The target is a DUF1653 domain-containing protein.

Target sequence: MIKETAHDIVAGGIYQHYSGKQYRVIGVGRHSESLDEMVFYESLYNNSVGRLWCRPLPMWNEIVEVEGQKVPRFKFLFK

Starting nanobody, numbered sequentially rather than by an antibody scheme: QVQLVESGGGVVQPGRSLRLSCAASGSISSFAAMGWYRQAPGKQRELVASILSVGDRTNYADSVKGRFTISRDNSKNTMYLQMNSLKPEDTAVYYCYAVGYSGPRPEGTEKTKYWGQGTQVTVSS

Co-folded model of the target and the binder:
Amino acid sequence: MIKETAHDIVAGGIYQHYSGKQYRVIGVGRHSESLDEMVFYESLYNNSVGRLWCRPLPMWNEIVEVEGQKVPRFKFLFK
Amino acid sequence: QVQLVESGGGVVQPGRSLRLSCAASGSISSFAAMGWYRQAPGKQRELVASILSVGDRTNYADSVKGRFTISRDNSKNTMYLQMNSLKPEDTAVYYCYAVGYSGPRPEGTEKTKYWGQGTQVTVSS
Repeated sequence: MIKETAHDIVAGGIYQHYSGKQYRVIGVGRHSESLDEMVFYESLYNNSVGRLWCRPLPMWNEIVEVEGQKVPRFKFLFK
Repeated sequence: QVQLVESGGGVVQPGRSLRLSCAASGSISSFAAMGWYRQAPGKQRELVASILSVGDRTNYADSVKGRFTISRDNSKNTMYLQMNSLKPEDTAVYYCYAVGYSGPRPEGTEKTKYWGQGTQVTVSS
């Protein structure tokens, strides 16, 4: 089985960031200059800076440490 | 502003139970973590229990495992600590605690810790 990749990202899916905030994934695309895969997502809460965001796929899939415990940066919840 | 208000403390006999509540002024589902610390007279403040938003993962101090249970009710913006089989050594001021993230990035990178004012628990015959 291939490791988790861009096609494992669920377009339209709801994900929870380790901060507790939730986002909907729009999809995965590529940075036009670097060709890096980017996850595009939107805030499900009020955000004064903006509502549409992107970040590199490897960062989306990271395991991070919160209060001494290892958790996914983004955890899939449901679609 | 985020505010945390503890309630449910009191004086009880050993072996009895208490339930502490921590009401938040904002949605508790938006905190990265919440929990309880306690401080007994002449001692340093220690972690009692915590719960993470991601996965609702809980953590307990060894001294309270099996006796205390942390939980939360997002619809009431309230976190609870059920304290069973209380012992005199559980006597302390109990503080509600939360961790949030803020800043210009969507997820926030500036970690902030919030503290309640504390509620006294005294276990004495």

Nothing here was measured: structures and binding outcomes alike are computed predictions.

Should I worry about what E107D does to binding?

No, it is predicted to enhance it, and this variant becomes the running best. In the binder's CDR3 loop, Glu107 lies against target His17 and Tyr23, with a backbone hydrogen bond to Tyr23 and a salt bridge to Arg55. Asp107 keeps that bridge, adds another to target Arg73, hydrogen-bonds to His17 and rests on Tyr18, which its backbone also bonds. The shorter side chain seems to place the negative charge where both arginines can reach it.

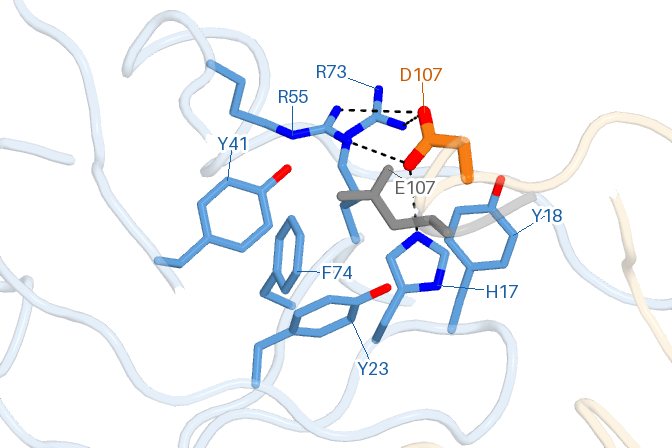
E107D, with the old side chain in gray, the new one in orange, and target residues including His17, Tyr18, Arg55 and Arg73 in blue. The close-ups each come from a single predicted structure, whose polar contacts are dashed; the text follows the consensus of the predictions, so the two can differ.

What's the binding verdict on S29L, F31W, L52V and P106H together?

Unfavorable: predicted binding is weaker, so the running best stands. Binder His106 keeps proline's contacts with target Tyr23, Tyr41 and Trp53 and even adds hydrogen bonds. In CDR2, Val52 touches target Val66 where leucine touched Gln69, while the CDR1 mutations make little or no contact. Losing proline's rigidity or leucine's reach may matter, but the contacts give no clear cause.

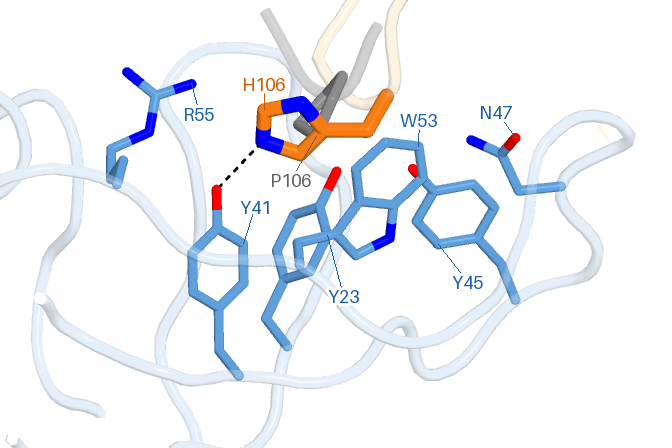
P106H beside target Tyr23, Tyr41 and Trp53.

Can you tell me whether F31I improves or worsens binding to the target?

Neither; it looks neutral in the prediction and is not kept. Binder Phe31 only grazes target Ser19 and Gly20, whereas Ile31 makes a backbone-to-backbone hydrogen bond with Ser19. Elsewhere, binder Pro106 gains a backbone bond to target Lys21, and binder Val54 loses touch with target Pro72. These small changes may offset each other.

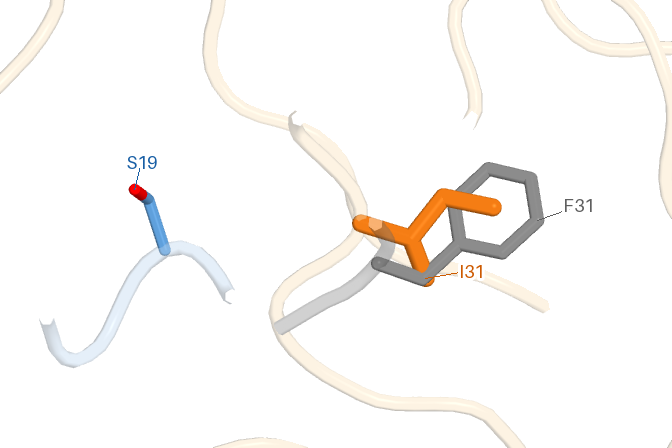
F31I next to target Ser19.

True or false: the variant with F31H, L52P, V99T and P106G would outperform the running best.

False, it is predicted to underperform badly, and no reliable bound arrangement emerges. In the running best, binder Leu52 rests on target Gln69, binder Val99 on target Glu67, and binder Pro106 on the target's aromatic patch of Tyr23, Tyr41 and Trp53. Glycine offers that patch no side chain, and proline could distort CDR2, though neither effect is isolated here.

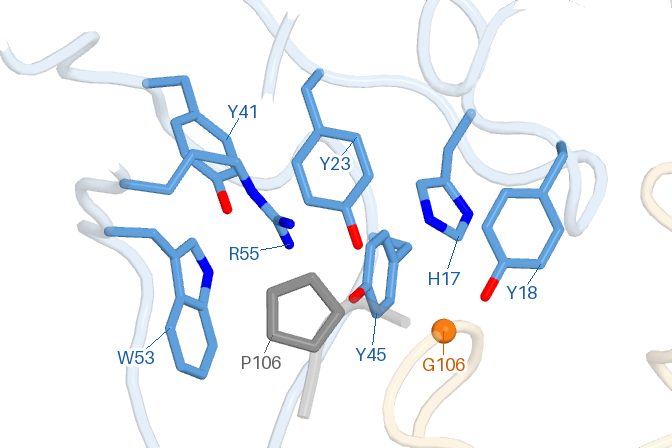
P106G laid onto the earlier design's pose, near target Tyr23, Tyr41 and Trp53.

Would you kindly tell me whether L52D, G55S, V99Y and K113P make binding tighter or looser?

Far looser, by prediction, and the variant cannot be placed on the target with confidence. Binder Lys113 forms a salt bridge with target Glu67 that proline cannot make. Binder Val99 lies against the same glutamate, where tyrosine may be too bulky, and Asp52 puts a charge in place of the binder's leucine packing. Any of these could contribute.

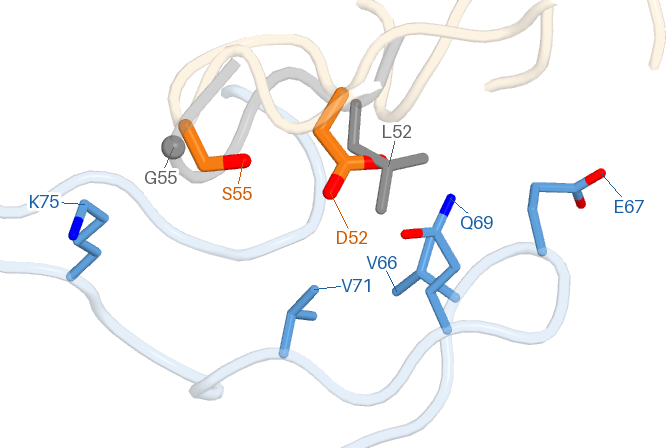
L52D and G55S laid onto the earlier design's pose, with target Val66, Glu67, Gln69 and Lys75.

Should I worry about binding with S30D, A32Y, V54S and D107S?

Yes, binding is predicted to worsen greatly, with no trustworthy pose to inspect. Binder Ala32 sits backbone to backbone with target Ser19, probably leaving little room for tyrosine. The new serines give up the binder's Val54 surface, which meets target Tyr18, Pro72 and Lys75, and its Asp107 charge, which pairs with target Arg55 and Arg73.

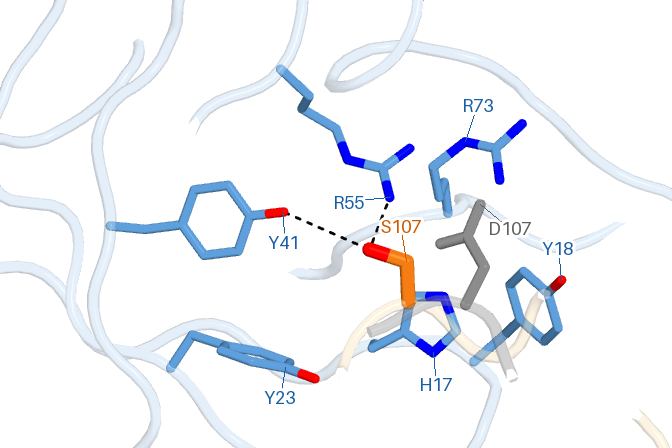
D107S among target His17, Tyr18, Arg55 and Arg73.

What's the verdict on S53G, R57I, Y97L and Y101F?

Unfavorable: much weaker predicted binding, and an uncertain placement. Beforehand, binder Arg57 hydrogen-bonds to the backbone of target Lys70, and binder Tyr101 leans on target Tyr18 and Ser19. The binder's Ser53 and Tyr97 are marginal contacts. Removing the Tyr101 hydroxyl or loosening CDR2 with glycine might be costly, but the contacts do not explain so large a drop.

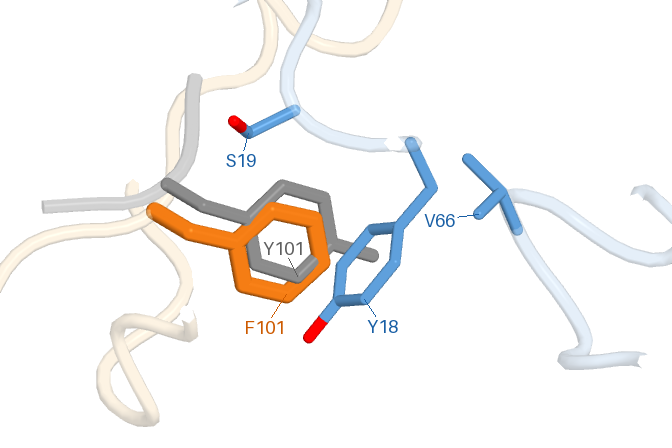
Y101F with target Tyr18, Ser19 and Val66.

Does combining T58Y, Y97I, P104L and K111R improve or worsen binding?

It worsens predicted binding sharply, and the pose shifts. Binder Lys111 has a salt bridge to target Glu67, but Arg111 lies against target Tyr18 instead. Binder Tyr37, Ser50 and Ile97 now engage that glutamate, and binder Leu104 meets target Val49. Meanwhile binder Ala32 loses its backbone bond to target Ser19, and binder Val54 leaves target Pro72 and Lys75. The new contacts apparently fail to repay the lost ones.

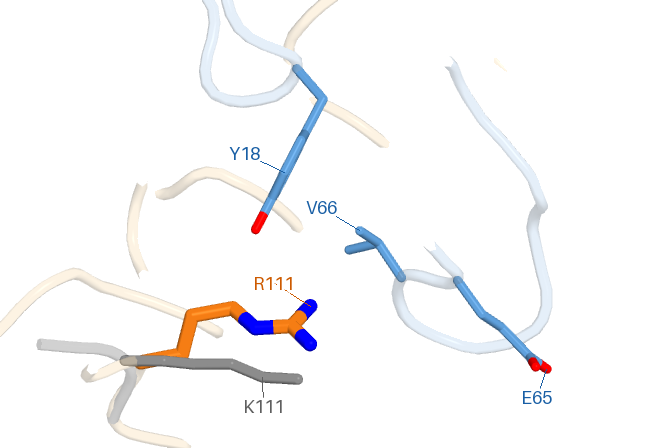
K111R, with the old binder laid onto the new pose, near target Tyr18, Glu65 and Val66.

True or false: L52D, V54K, P106L and D107M together would beat the running best.

False, the variant is predicted to fall far short, and its position on the target is unresolved. The binder's hydrophobic contacts at Leu52 and Val54 become charged, Pro106 loses its ring, and Met107 cannot form salt bridges with the target's arginines. Such a broad reversal of chemistry plausibly unsettles both CDR2 and CDR3.

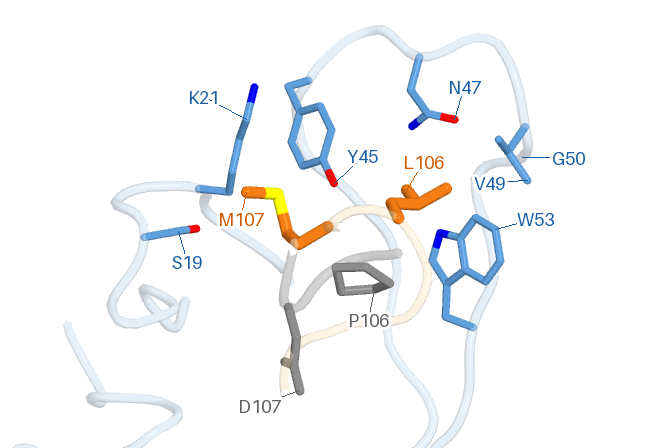
P106L and D107M with target Lys21, Tyr45, Asn47 and Trp53.

Would the variant with F31S, L52M, G55V and R57L bind more tightly or more loosely than the running best?

Neither; it is expected to bind about as well, and is not carried forward. Binder Met52 extends leucine's contact with target Gln69 to Val66 and Glu67, and binder Val55 reaches target Pro72. Binder Leu57 trades arginine's bond to target Lys70 for contact with Gln69, while binder Val54 loses target Lys75. Binder position 31 stays peripheral. This side of CDR2 seems to tolerate hydrophobic replacements.

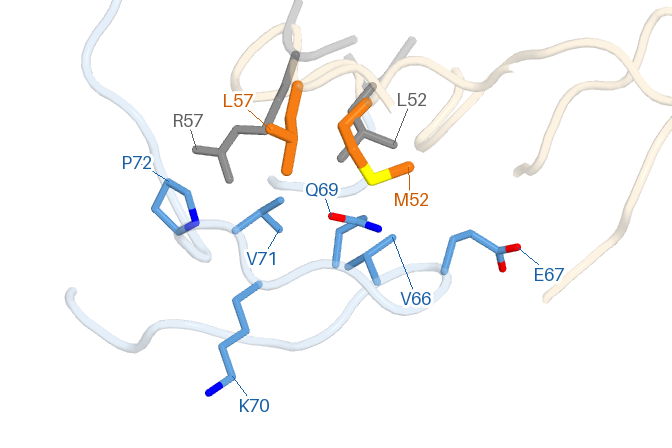
L52M and R57L alongside target Val66, Glu67, Gln69 and Lys70.

Should I worry about what S30G, R57I, P104R and K113R do to binding?

No, together they are predicted to strengthen it, and all four join E107D in the running best. Binder Arg104 settles against target Val49, which proline only brushed, and binder Arg113 preserves the salt bridge to target Glu67. Binder Ile57 gives up the bond to target Lys70, and binder Gly30 remains at the fringe. The longer side chain at 104 is a plausible help, but this round cannot assign the credit.

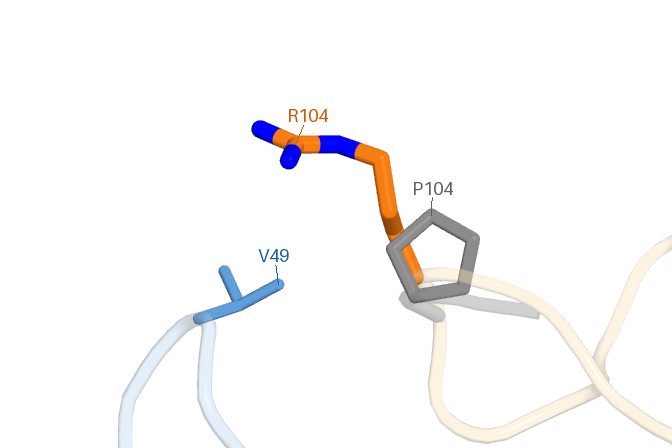
P104R beside target Val49.

What's the binding verdict on F31Y, D107S, K111D and R113I?

Unfavorable: computed binding is far weaker, without a dependable pose. The mutations remove the charges behind the binder's salt bridges, from Asp107 to target Arg55 and Arg73 and from binder Lys111 and Arg113 to target Glu67. An aspartate at 111 may even repel that glutamate. Lost charge pairing is a likelier cause than the change at the peripheral position 31.

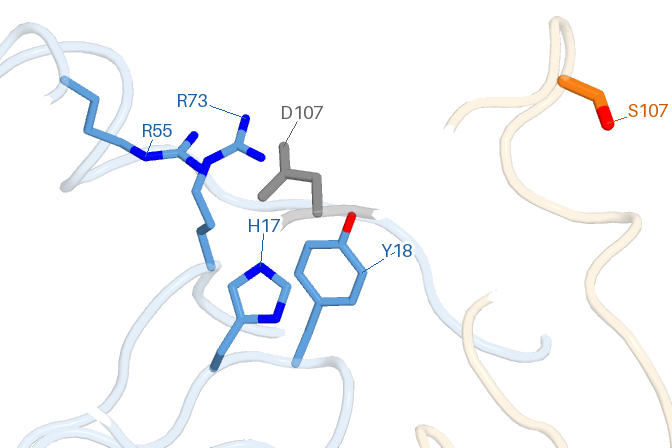
D107S laid onto the earlier design's pose, with target His17, Tyr18, Arg55 and Arg73.

Can you tell me whether A32E improves or worsens binding?

It worsens predicted binding severely, and no convincing complex forms. Here a single mutation is responsible. Binder Ala32 nestles against target Ser19 while their backbones share a hydrogen bond. Glutamate probably needs more room than this close approach allows, and its charge may be unwelcome with target Glu67 nearby.

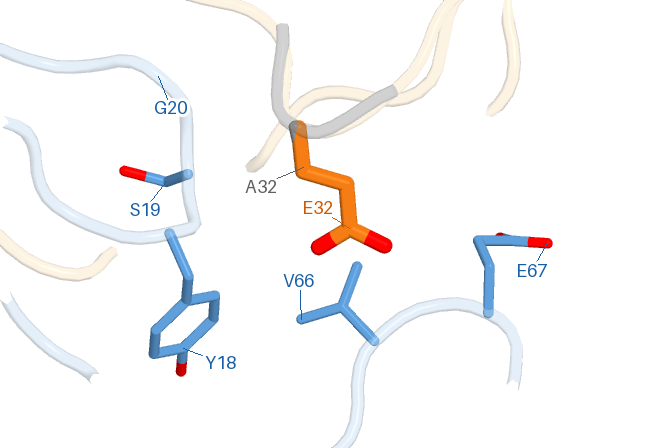
A32E near target Tyr18, Ser19, Gly20 and Glu67.

True or false: the variant with A32S, V54I, D107E and R113K would outperform the running best.

False, it is predicted to underperform by a wide margin, although each swap is conservative. Binder Glu107 keeps target Arg55 and gains a hydrogen bond to Tyr41, but loses Arg73 and Tyr18. Binder Ser32 touches target Ser19 without the backbone bond, and binder Lys113 hardly reaches target Glu67, although lysine bridged it earlier. Retained packing at binder Ile54 and new backbone bonds from Pro106 apparently do not compensate.

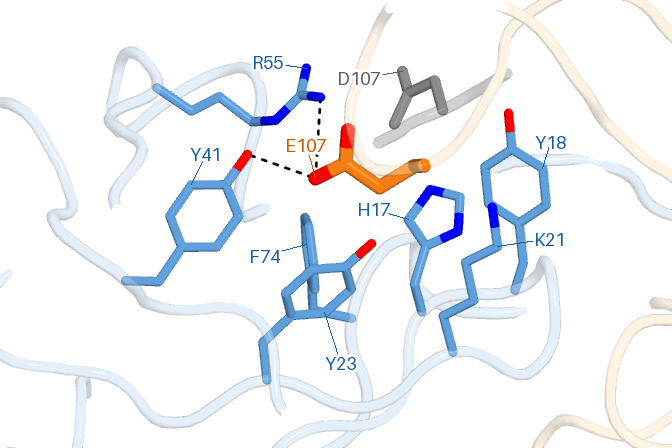
D107E among target His17, Tyr23, Tyr41, Arg55 and Phe74.

Could you tell me whether A32H, V54F, Y101L and D107I give tighter or looser binding?

Much looser, according to the prediction, and the new contacts cannot be read reliably. All four original binder residues touch target Tyr18 or Ser19. Rings at binder positions 32 and 54 may crowd this loop, while leucine removes an aromatic face and isoleucine removes the charge facing the target's arginines.

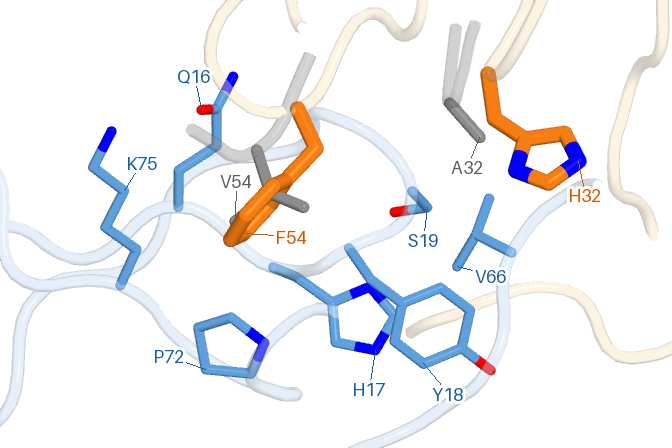
V54F and A32H with target Tyr18, Ser19, Pro72 and Lys75.

Should I worry about binding with F31V, S53D, R105K and D107S?

Yes, it is predicted to weaken greatly. Binder Ser107 hydrogen-bonds to target His17 and Tyr23, but the bridges to Arg55 and Arg73 are gone, as is the backbone bond between binder Ala32 and target Ser19. Binder Asp53 gains a hydrogen bond to target Gln16, while binder positions 31 and 105 stay marginal. This suggests, without isolating it, that neutral hydrogen bonds cannot replace the charge at 107.

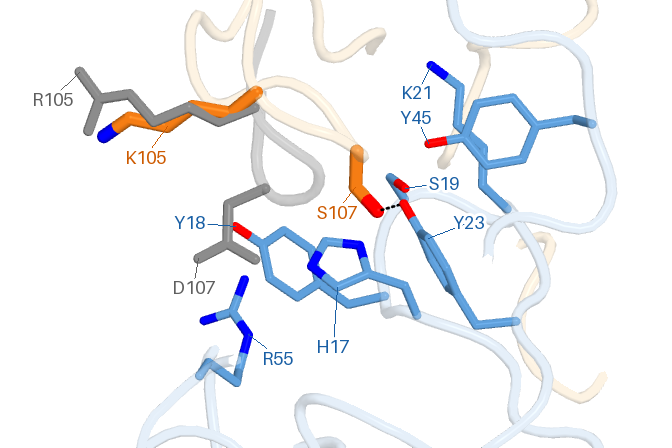
D107S and R105K near target His17, Lys21, Tyr23 and Arg55.

What's the verdict on S29L, L52D, K111E and R113S?

Unfavorable: far weaker modelled binding, with no settled pose. In the running best, binder Ser29 lies against target Lys21 and Tyr45, and binder Leu52 against target Val66 and Gln69. The variant alters both contacts, strips target Glu67 of its positive partners and introduces acids in its vicinity, so repulsion is a reasonable suspect.

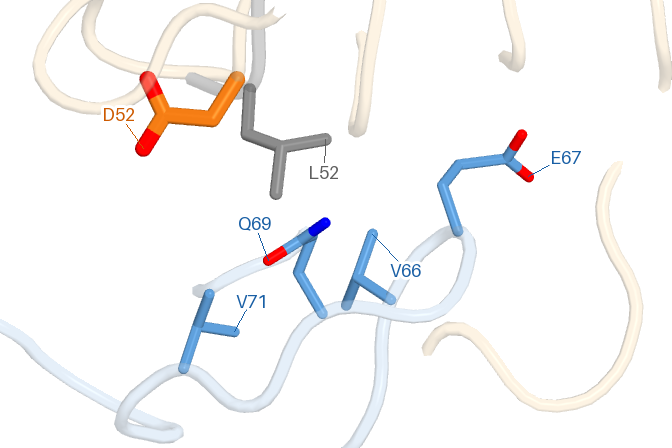
L52D laid onto the earlier design's pose, beside target Val66, Glu67, Gln69 and Val71.

Do S29N, S53R, P106E and K111F improve or worsen binding?

They worsen predicted binding greatly and leave the binder's placement in doubt. Glutamate at binder position 106 is probably a poor match for the aromatic patch that holds proline, and Phe111 cannot form a salt bridge with target Glu67. The binder's small Ser29 and Ser53 also grow, so the blame cannot be divided.

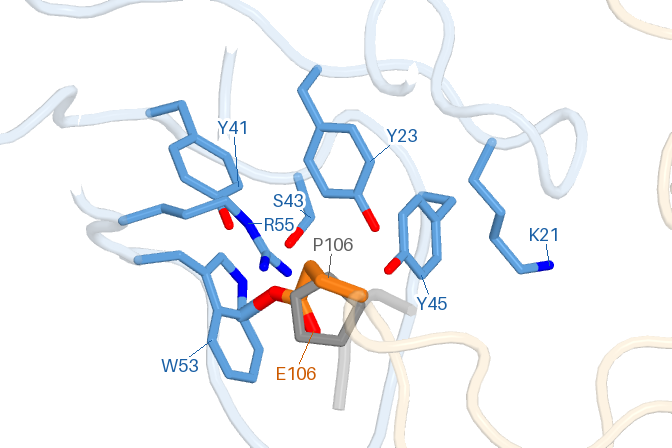
P106E with target Tyr23, Tyr41, Trp53 and Arg55.

True or false: the variant with F31I, Y97D, G100I and E110K would outperform the running best.

True, it is predicted to bind better, and all four mutations are kept. Binder Ile31 gains a backbone-to-backbone hydrogen bond with target Ser19, which phenylalanine only grazed. Yet F31I alone made that same bond in the third round with no net benefit. Binder positions 97, 100 and 110 have no lasting target contact before or after, so the contacts do not explain the gain. An indirect effect on CDR3 shape is possible.

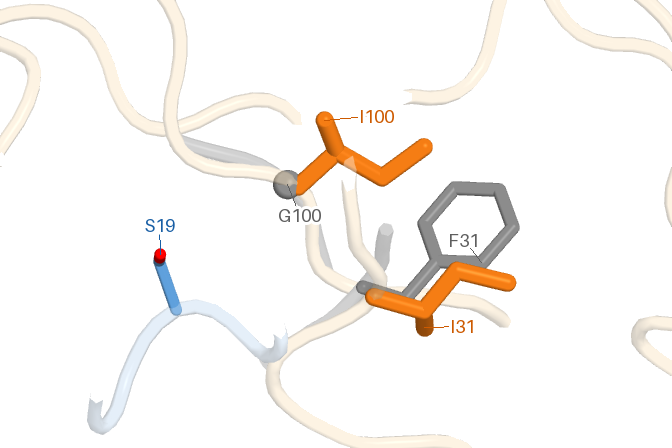
F31I and G100I, shown with target Ser19.

This design is the overall best. It carries S30G, F31I, R57I, Y97D, G100I, P104R, D107 from E107D, E110K and K113R, has a confidently modelled interface, and is predicted to bind far better than the starting nanobody.

Final sequence: QVQLVESGGGVVQPGRSLRLSCAASGSISGIAAMGWYRQAPGKQRELVASILSVGDITNYADSVKGRFTISRDNSKNTMYLQMNSLKPEDTAVYYCDAVIYSGRRPDGTKKTRYWGQGTQVTVSS

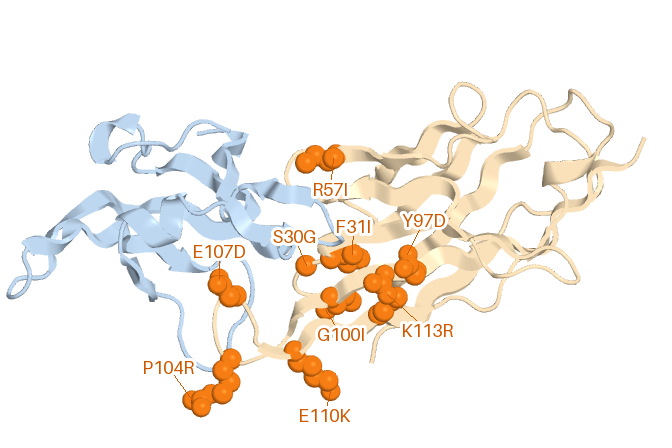
The whole final complex, with the target in pale blue, the binder in pale orange and the side chains that differ from the start as orange spheres.

Against this target, the predictions favor a short acidic side chain at binder position 107, where aspartate reaches target Arg55 and Arg73 while bonding to His17 and Tyr18. It is the only improvement traced to a single mutation. They also favor positive charges facing target Glu67, supplied by binder Lys111 and by arginine or lysine at 113.

Around these charges, the favored designs keep a small binder Ala32 against target Ser19, and binder Pro106 on target Tyr23, Tyr41 and Trp53. Binder Val54 and Tyr101 provide hydrophobic and aromatic surface for target Tyr18, binder Val99 rests on target Glu67, and leucine or methionine at binder position 52 covers target Val66 and Gln69. Binder positions 30, 31, 55, 57 and 104 leave more room for variation.

The predictions argue most directly against glutamate at binder position 32. From combined mutations, and so with less certainty, they also discourage bulky rings at 32, an acid at 52, replacing Pro106 or Asp107, and removing or reversing the positive charges at 111 and 113.